Engineer: The target is a 3H domain-containing protein from Bacillota: MSMSAAQARRQAVAQALEEAVEPVSAAALAERFSVSRQIIVGDVALLRAGGTDILATPRGYLLGGRGGGVERTVACVHAPEEMERELNAIVDAGGEVVDVIVEHPVYGQLTGLLGVRSRYDVAEFVRRVEEHGARPLSALTGGIHLHTVRCPDEKTFRRVRKSLEAENFLLNM

The starting nanobody, numbered sequentially along its chain, is: QLQLVESGGGLVQAGGSMRLSCAASRNFNPSLMGWHRQAPGKQRELVAKIEGDNTNYADSVKGRFTISRDNTKNTVYLQMNSLKVEDTAVYYCAAIFLELGSFYWGQGTQVTVSS

Here is the predicted structure of the unmutated complex.
């Protein structure tokens, strides 16, 4: 099945916004695609309804997620009871904690999913573990572990590292 | 909620054999299971793991211990042969849930190997 001309235009609008480094006005998109400004406004509305993160600013449209998010691995060390403080230091600085990675002499490398983005997520994870009598994976290795941290940009990741360093959680090698 | 219960420990002479069992209180599907032990004054160490059909052992027990699973009963076993005094420890089973970033310990069962 082929896309309609309107669907093809909407994808091209999304692509143009993805490539842009500054906001793009509805008027500029209308000129570029040889349609009315009303049609561009409709296209953006349909893209937003479909889940595309488009910001409308006084100067035009811009992707909210930008296209340059970063994933980085940090090595951490702390006592098991300090895990909540560690996770909060990351999320308060704007990072998402994707996982925990431990290296065990016999189990090998274990990667556990976390997916925490806020103090609320961290508290929920701690509550679920405590209510079921479970332990976090980092307890298997005495506190040395890795996290994959997802951030919107490199500046945010540097803030995450600074926060972990200030709390003495960062294993600097 | 979920409990892991070890059984089968006790006193045994060096050179003897013993079989430990670890049963879950409910049906569950951990990513992998292991047997750990903790001798007095030492840190807890993993001695055997099972993940699907894959098994692995610590060097100190390889060839003497066998981990196995009864798929129908949510039970994991540790067969211990040619026991040594150095095998004296509390033995714990562990169930690891990677999708939850967590694991469970059992309460432990004492194994004492006398000379």
């Amino acid at each position: 099945m082929s896309m309609s001309a309107a669907q093809a235009r909407r994808q091209a609008v999304a692509q143009a916004l993805e490539e842009a480094v500054e906001p793009v006005s509805a008027a500029a998109l209308a000129e570029r695609f040889s349609v009315s400004r009303q049609i561009i406004v409709g296209d953006v509305a349909l893209l937003r309804a479909g889940g595309t993160d488009i910001l409308a600013t006084p100067r035009g449209y811009l992707l909210g997620g930008r296209g340059g998010g970063v994933e980085r691995t940090v090595a951490c060390v702390h006592a098991p009871e300090e895990m909540e403080r560690e996770l909060n230091a990351i999320v308060d600085a704007g990072g998402e904690v994707v996982d925990v990675i431990v290296e065990h002499p016999v189990y090998g490398q274990l990667t556990g999913l976390l997916g925490v983005r806020s103090r609320y997520d961290v508290a929920e994870f701690v509550r679920r573990v405590e209510e079921h009598g479970a332990r976090p994976l980092s307890a298997l290795t005495g506190g040395i572990h890795l996290h994959t941290v997802r951030c919107p940009d490199e500046k945010t990741f540097r803030r995450v590292r600074k926060s972990l360093e200030a709390e003495n959680f960062l294993l600097n090698m | 909620q979920l409990q892991l219960v070890e059984s089968g420990g006790g006193l045994v002479q060096a050179g003897g054999s013993m079989r430990l069992s670890c049963a879950a209180s409910r049906n569950f599907n951990p990513s992998l299971m292991g047997w750990h032990r903790q001798a007095p004054g030492k840190q807890r160490e993993l001695v055997a793991k099972i993940e699907g059909d894959n098994t692995n052992y610590a060097d100190s027990v390889k060839g003497r211990f066998t981990i196995s699973r009864d798929n129908t009963k949510n039970t994991v076993y540790l067969q211990m042969n040619s026991l040594k005094v150095e095998d004296t420890a509390v033995y714990y089973c562990a169930a690891i849930f990677l999708e939850l970033g967590s694991f469970y310990w059992g309460q432990g069962t004492q194994v004492t190997v006398s000379s």

Analyst: Every structure described here, and every gain, loss or lack of change in binding, is computed rather than measured.

Engineer: What does N54S, in the binder's CDR2, do?

Analyst: The mutant is predicted to bind about as well as the starting design. Neither asparagine nor serine keeps a steady contact with the target, which probably explains the indifference. The starting design remains the current lead.

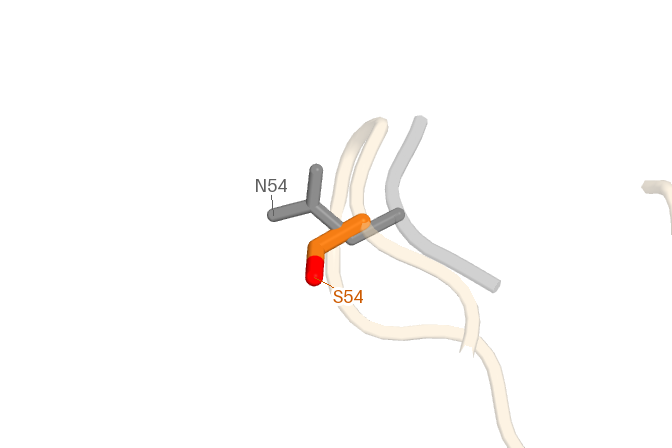
N54S, with no target residue near enough to draw; close-ups show the old side chain in gray, the new one in orange and target residues in blue. Each close-up shows one of several predicted models, with close polar atoms joined by dashes; the description keeps to bonds found in a majority of the models.

Engineer: How about E99D and F103W together, both in CDR3?

Analyst: That pair is predicted to bind worse and is dropped. Binder E99 only grazes target L113, whereas F103 makes a backbone hydrogen bond with target R135 and rests against R135, P136, L137, A139 and L140. The mutant cannot be placed reliably. Tryptophan may be too bulky for that largely nonpolar patch, but the two mutations are not separated here.

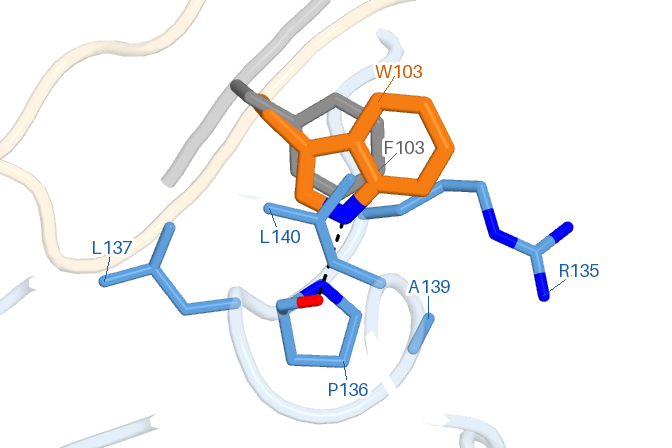
F103W with target R135, P136, L137, A139 and L140.

Engineer: And G34F in CDR1?

Analyst: It is predicted to bind far worse, so glycine stays. Binder G34 lies just within reach of target Y107, and with phenylalanine no dependable complex emerges. A plausible reading is that glycine leaves room for the target's tyrosine, and an added ring crowds it.

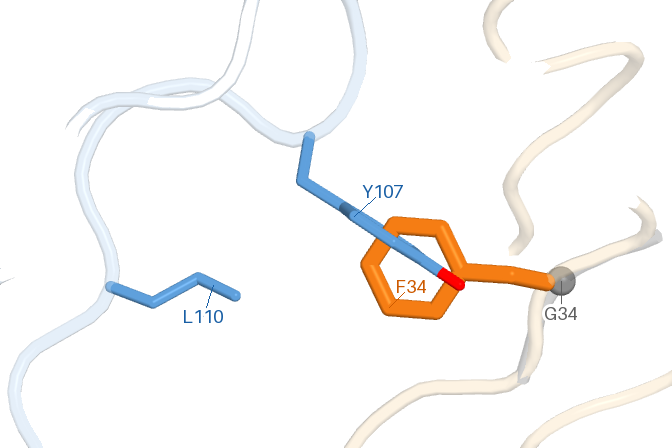
G34F laid onto the earlier design's pose, with target Y107 and L110.

Engineer: What happens with G101L in CDR3?

Analyst: This mutant is predicted to bind worse than the current lead and is set aside. Binder G101 hydrogen-bonds to target L137, backbone to backbone, while the leucine version has no clear bound arrangement. Such a bond brings the chains close, so leucine may need more space than is available.

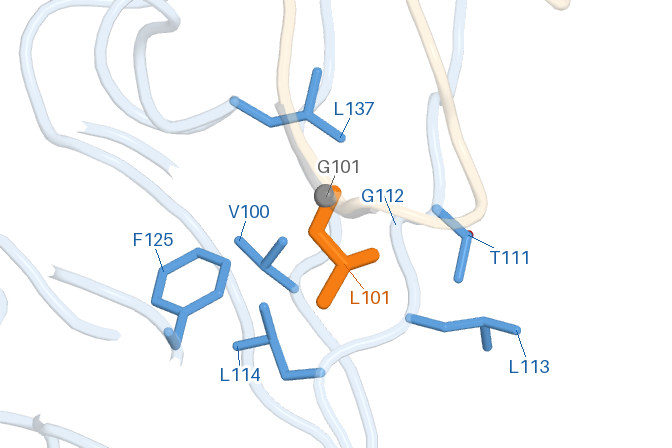
G101L laid onto the earlier design's pose, with target V100, G112, L114, F125 and L137 among its neighbors.

Engineer: What about F103I?

Analyst: The prediction is that it binds far worse, and phenylalanine is retained. The binder's ring lies against target R135, P136, L137, A139 and L140; with isoleucine, the binder's placement becomes uncertain. Being hydrophobic is apparently not enough. A shorter, branched side chain probably cannot cover the surface that the flat ring does.

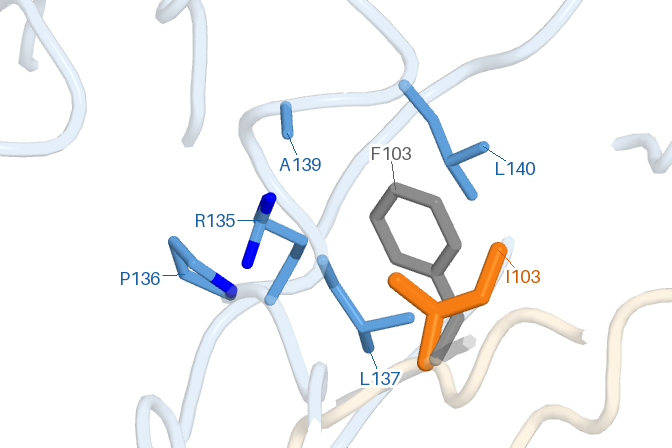
F103I with target R135, P136, L137, A139 and L140.

Engineer: How does L32R in CDR1 fare?

Analyst: It is predicted to bind far worse, leaving the current lead unchanged. Binder L32 sits against target Y107, and the mutant yields no trustworthy complex. Arginine likely disturbs that nonpolar contact by bringing a long side chain whose charge is costly to bury.

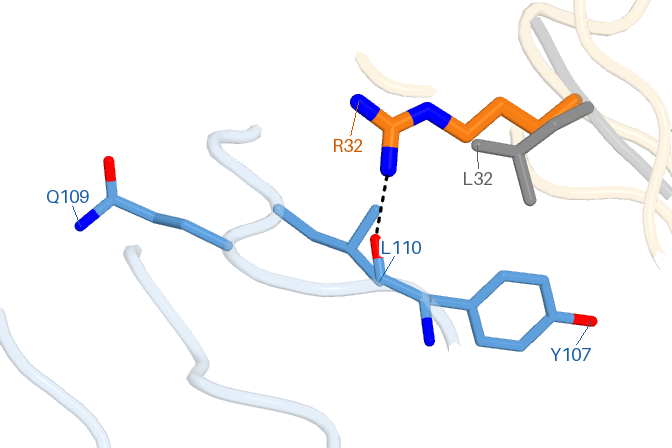
L32R with target Y107, Q109 and L110.

Engineer: What does G101A do?

Analyst: This mutant is predicted to bind better and becomes the current lead. Alanine keeps glycine's backbone hydrogen bond with target L137 and adds packing against target G112, L114 and F125. Its methyl group seems to fill a small hydrophobic recess where leucine fits poorly. The gain comes even though binder K49 loses its hydrogen bond to the backbone of target Y107.

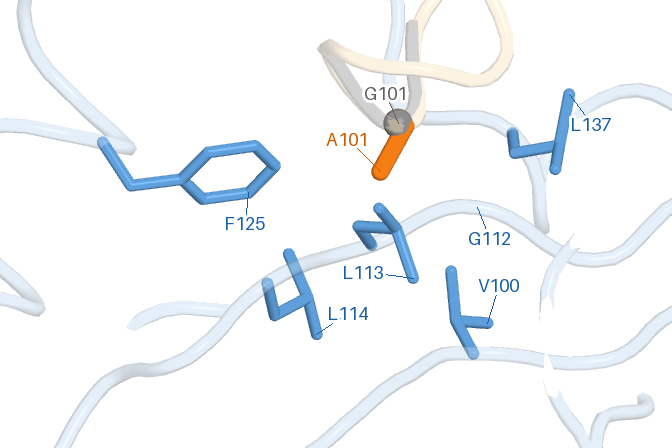
G101A with target V100, G112, L113, L114, F125 and L137.

Engineer: From there, what about E51Q in CDR2 combined with A101L?

Analyst: The combination is predicted to bind far worse, and neither mutation is kept. Binder E51 has no lasting target contact, while A101 nestles against target G112, L114 and F125. The mutant's position on the target is unresolved. Crowding by leucine would agree with G101L, although a contribution from E51Q cannot be excluded.

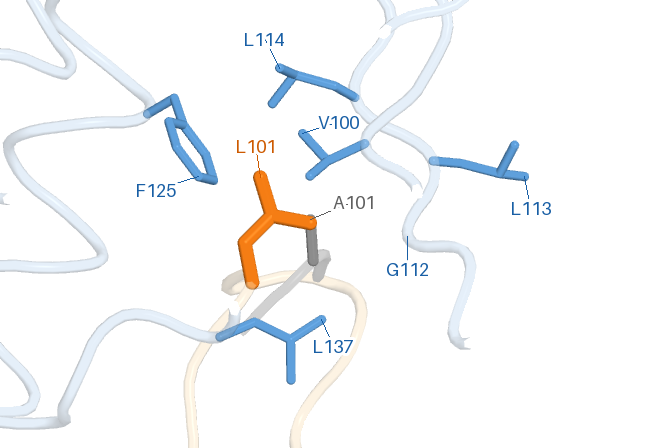
A101L with target V100, G112, L113, L114, F125 and L137.

Engineer: And N56D in CDR2?

Analyst: Predicted binding is about the same, so the current lead keeps asparagine. Binder N56 leans on target V106, whereas aspartate has no consistent partner. Losing that contact at no clear cost suggests that it contributes little.

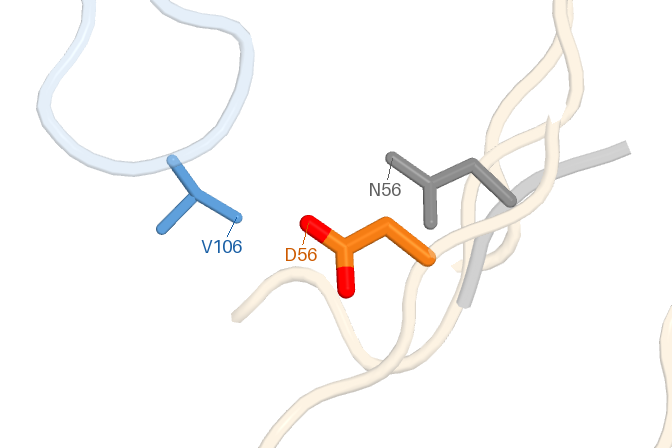
N56D with target V106.

Engineer: What is the effect of L100V in CDR3?

Analyst: It is predicted to bind neither better nor worse and is not carried forward. Leucine brushes target L113, F125 and R128, and the shorter valine brushes only L113 and F125. Elsewhere, binder W105 picks up packing against target L140. The side chain at binder position 100 seems too loosely engaged for the trimming to matter.

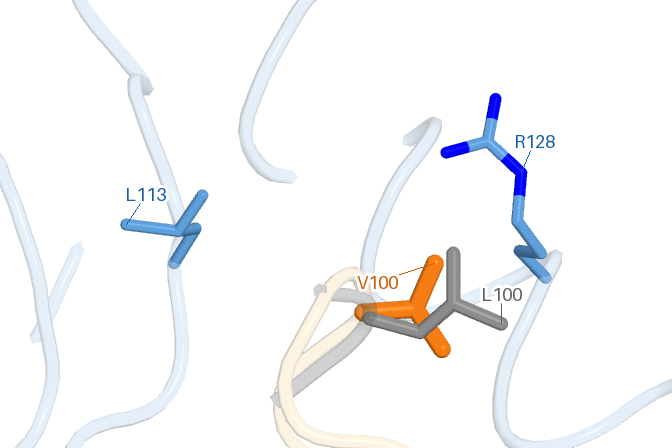
L100V with target L113 and R128.

Engineer: How does A101I compare?

Analyst: It is predicted to bind worse than the current lead, so alanine stays. Isoleucine retains the backbone bond to target L137 and the packing on G112, L114 and F125, and it also presses on V100 and L137. Binder K49 regains its bond to target Y107, and binder L100 and S102 now meet target H132 and A134, respectively. However, binder L98 loses its backbone hydrogen bond with target L113, and binder Q1 leaves target H132. The larger side chain may shift the loop, costing more than the added contacts repay.

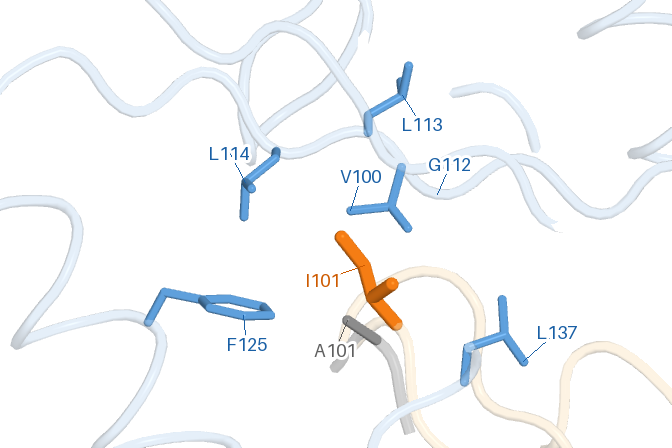
A101I, with the old binder laid onto the new pose, beside target V100, G112, L113, L114, F125 and L137.

Engineer: What does F103H give?

Analyst: A mutant predicted to bind far worse, which is discarded. In the current lead, binder F103 covers target R135, P136, A139 and L140; with histidine, no convincing complex forms. Histidine is aromatic but smaller and more polar, so this patch appears to need phenylalanine's size and hydrophobicity as well as its flatness.

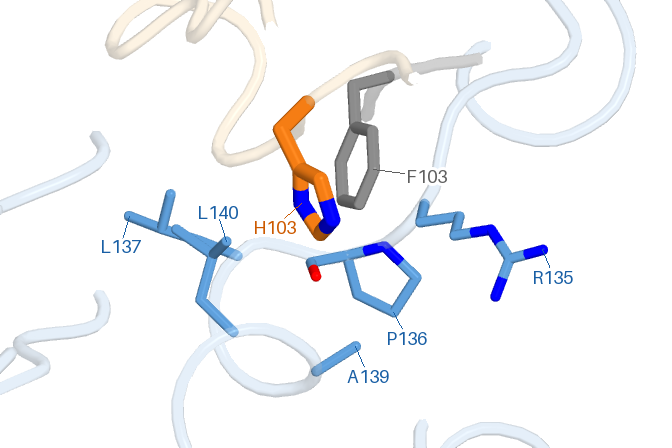
F103H with target R135, P136, L137, A139 and L140.

Engineer: What about L32Y in CDR1 with L98K in CDR3?

Analyst: With both, the nanobody is predicted to bind far worse, and the leucines remain. Binder L32 contacts target Y107, while L98 lies against target L110 and T111 and bonds to the backbone of L113. The mutant's contacts cannot be assigned with confidence. Lysine may put a charge in a nonpolar setting and tyrosine may crowd target Y107; either or both could be responsible.

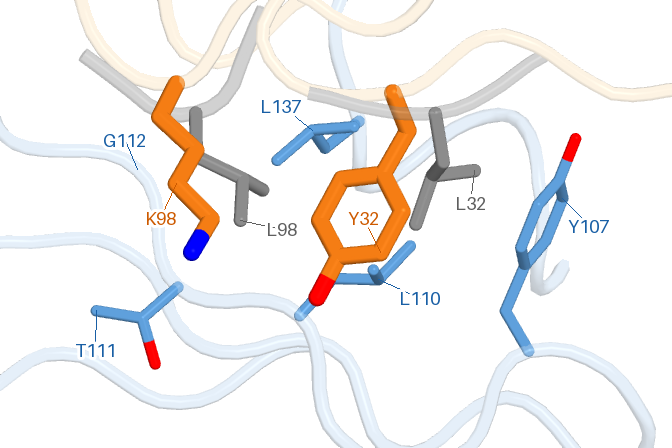
L98K and L32Y with target Y107, L110, T111, G112 and L137.

Engineer: And E99D with S102I, both in CDR3?

Analyst: This pair is predicted to bind better, and both mutations join G101A in the current lead. Binder residue 99 only skims target L113, before and after. Serine at 102 lightly touches target V129 and A134 through L137, whereas isoleucine packs against F125, R128 and A134. Binder L100 also gains packing and a backbone hydrogen bond to target R128. The contacts point to isoleucine, which suits an aromatic ring and arginine's aliphatic stem, but neither mutation is assessed alone.

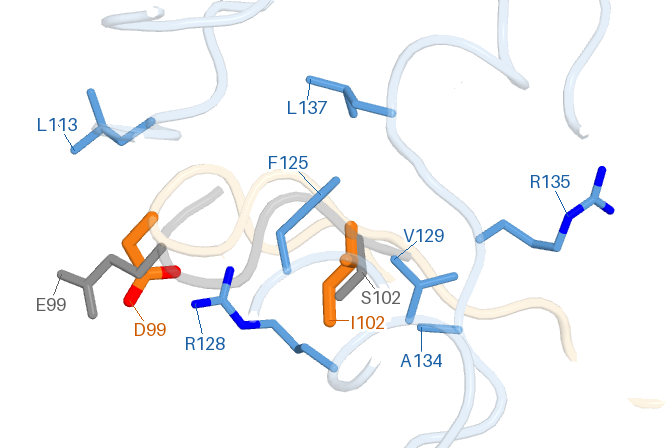
S102I and E99D, with the old binder laid onto the new pose, near target residues including L113, F125, R128 and A134.

Engineer: What does N29D in CDR1 do?

Analyst: Predicted binding is essentially unchanged, and the mutation is not adopted. Neither side chain engages the target steadily, so the added charge probably has little to act on. Binder K49 recovers its hydrogen bond to the backbone of target Y107, without evident benefit.

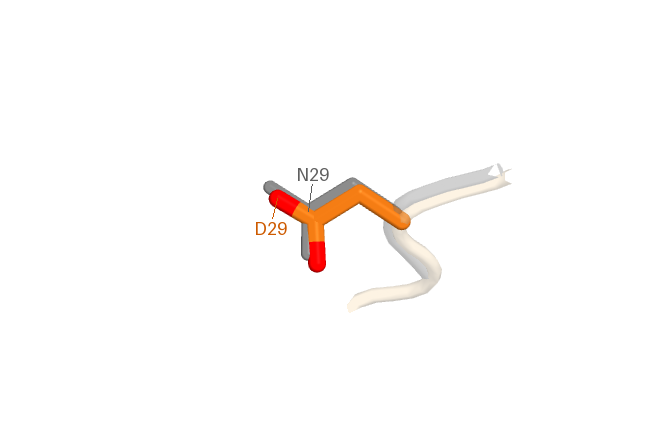
N29D, with no target residue near enough to draw.

Engineer: How about K49Y in CDR2?

Analyst: The mutant is predicted to bind better and takes over as the current lead. Lysine and tyrosine both pack against target V106 and Y107, and binder N56 loses its contact with V106, so the contacts alone do not explain the gain. An aromatic ring may simply match these two side chains better than a flexible, charged lysine does.

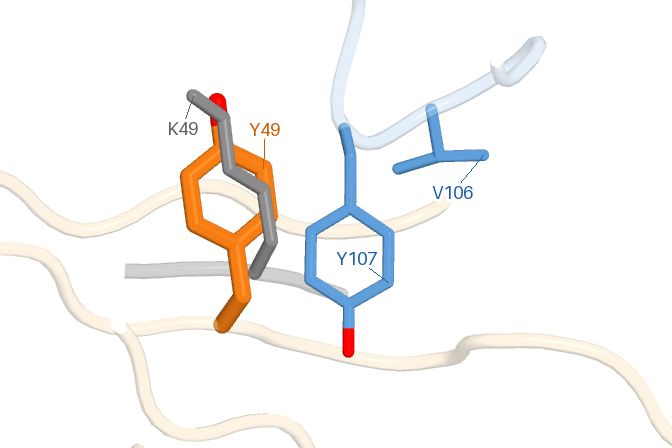
K49Y with target V106 and Y107.

Engineer: Which design is best overall?

Analyst: The one carrying K49Y, E99D, G101A and S102I. It is predicted to bind far better than the starting design, with a confidently modelled interface. Its sequence is: QLQLVESGGGLVQAGGSMRLSCAASRNFNPSLMGWHRQAPGKQRELVAYIEGDNTNYADSVKGRFTISRDNTKNTVYLQMNSLKVEDTAVYYCAAIFLDLAIFYWGQGTQVTVSS

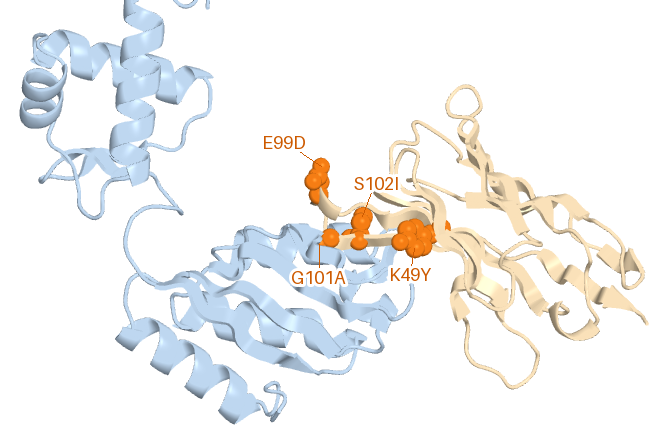
The whole final complex, with the target in pale blue, the binder in pale orange and the side chains that differ from the start as orange spheres.

Engineer: So what does this target want from a binder?

Analyst: The predictions favor a CDR3 held by backbone hydrogen bonds, from binder L98, A101 and F103 to target L113, L137 and R135, respectively, with closely fitted nonpolar side chains around them. At binder position 101, alanine does best, apparently filling the recess by target G112, L114 and F125. At 103, phenylalanine is preferred to isoleucine or histidine. Isoleucine at 102, against target F125 and R128, is favored in the company of E99D.

They also favor a largely hydrophobic cradle for target V106 and Y107, built from binder L32, L46, Y49 and I96, with binder H36 hydrogen-bonding to Y107. Here tyrosine is preferred to lysine at 49, and glycine at 34 seems to leave needed room.

The choices they disfavor in the binder are phenylalanine at 34, arginine at 32, and leucine or isoleucine at 101. Tryptophan at 103, tyrosine at 32 and lysine at 98 are suspect, though each appears only in a double mutant. The conservative mutations at 29, 54, 56 and 100 make little predicted difference.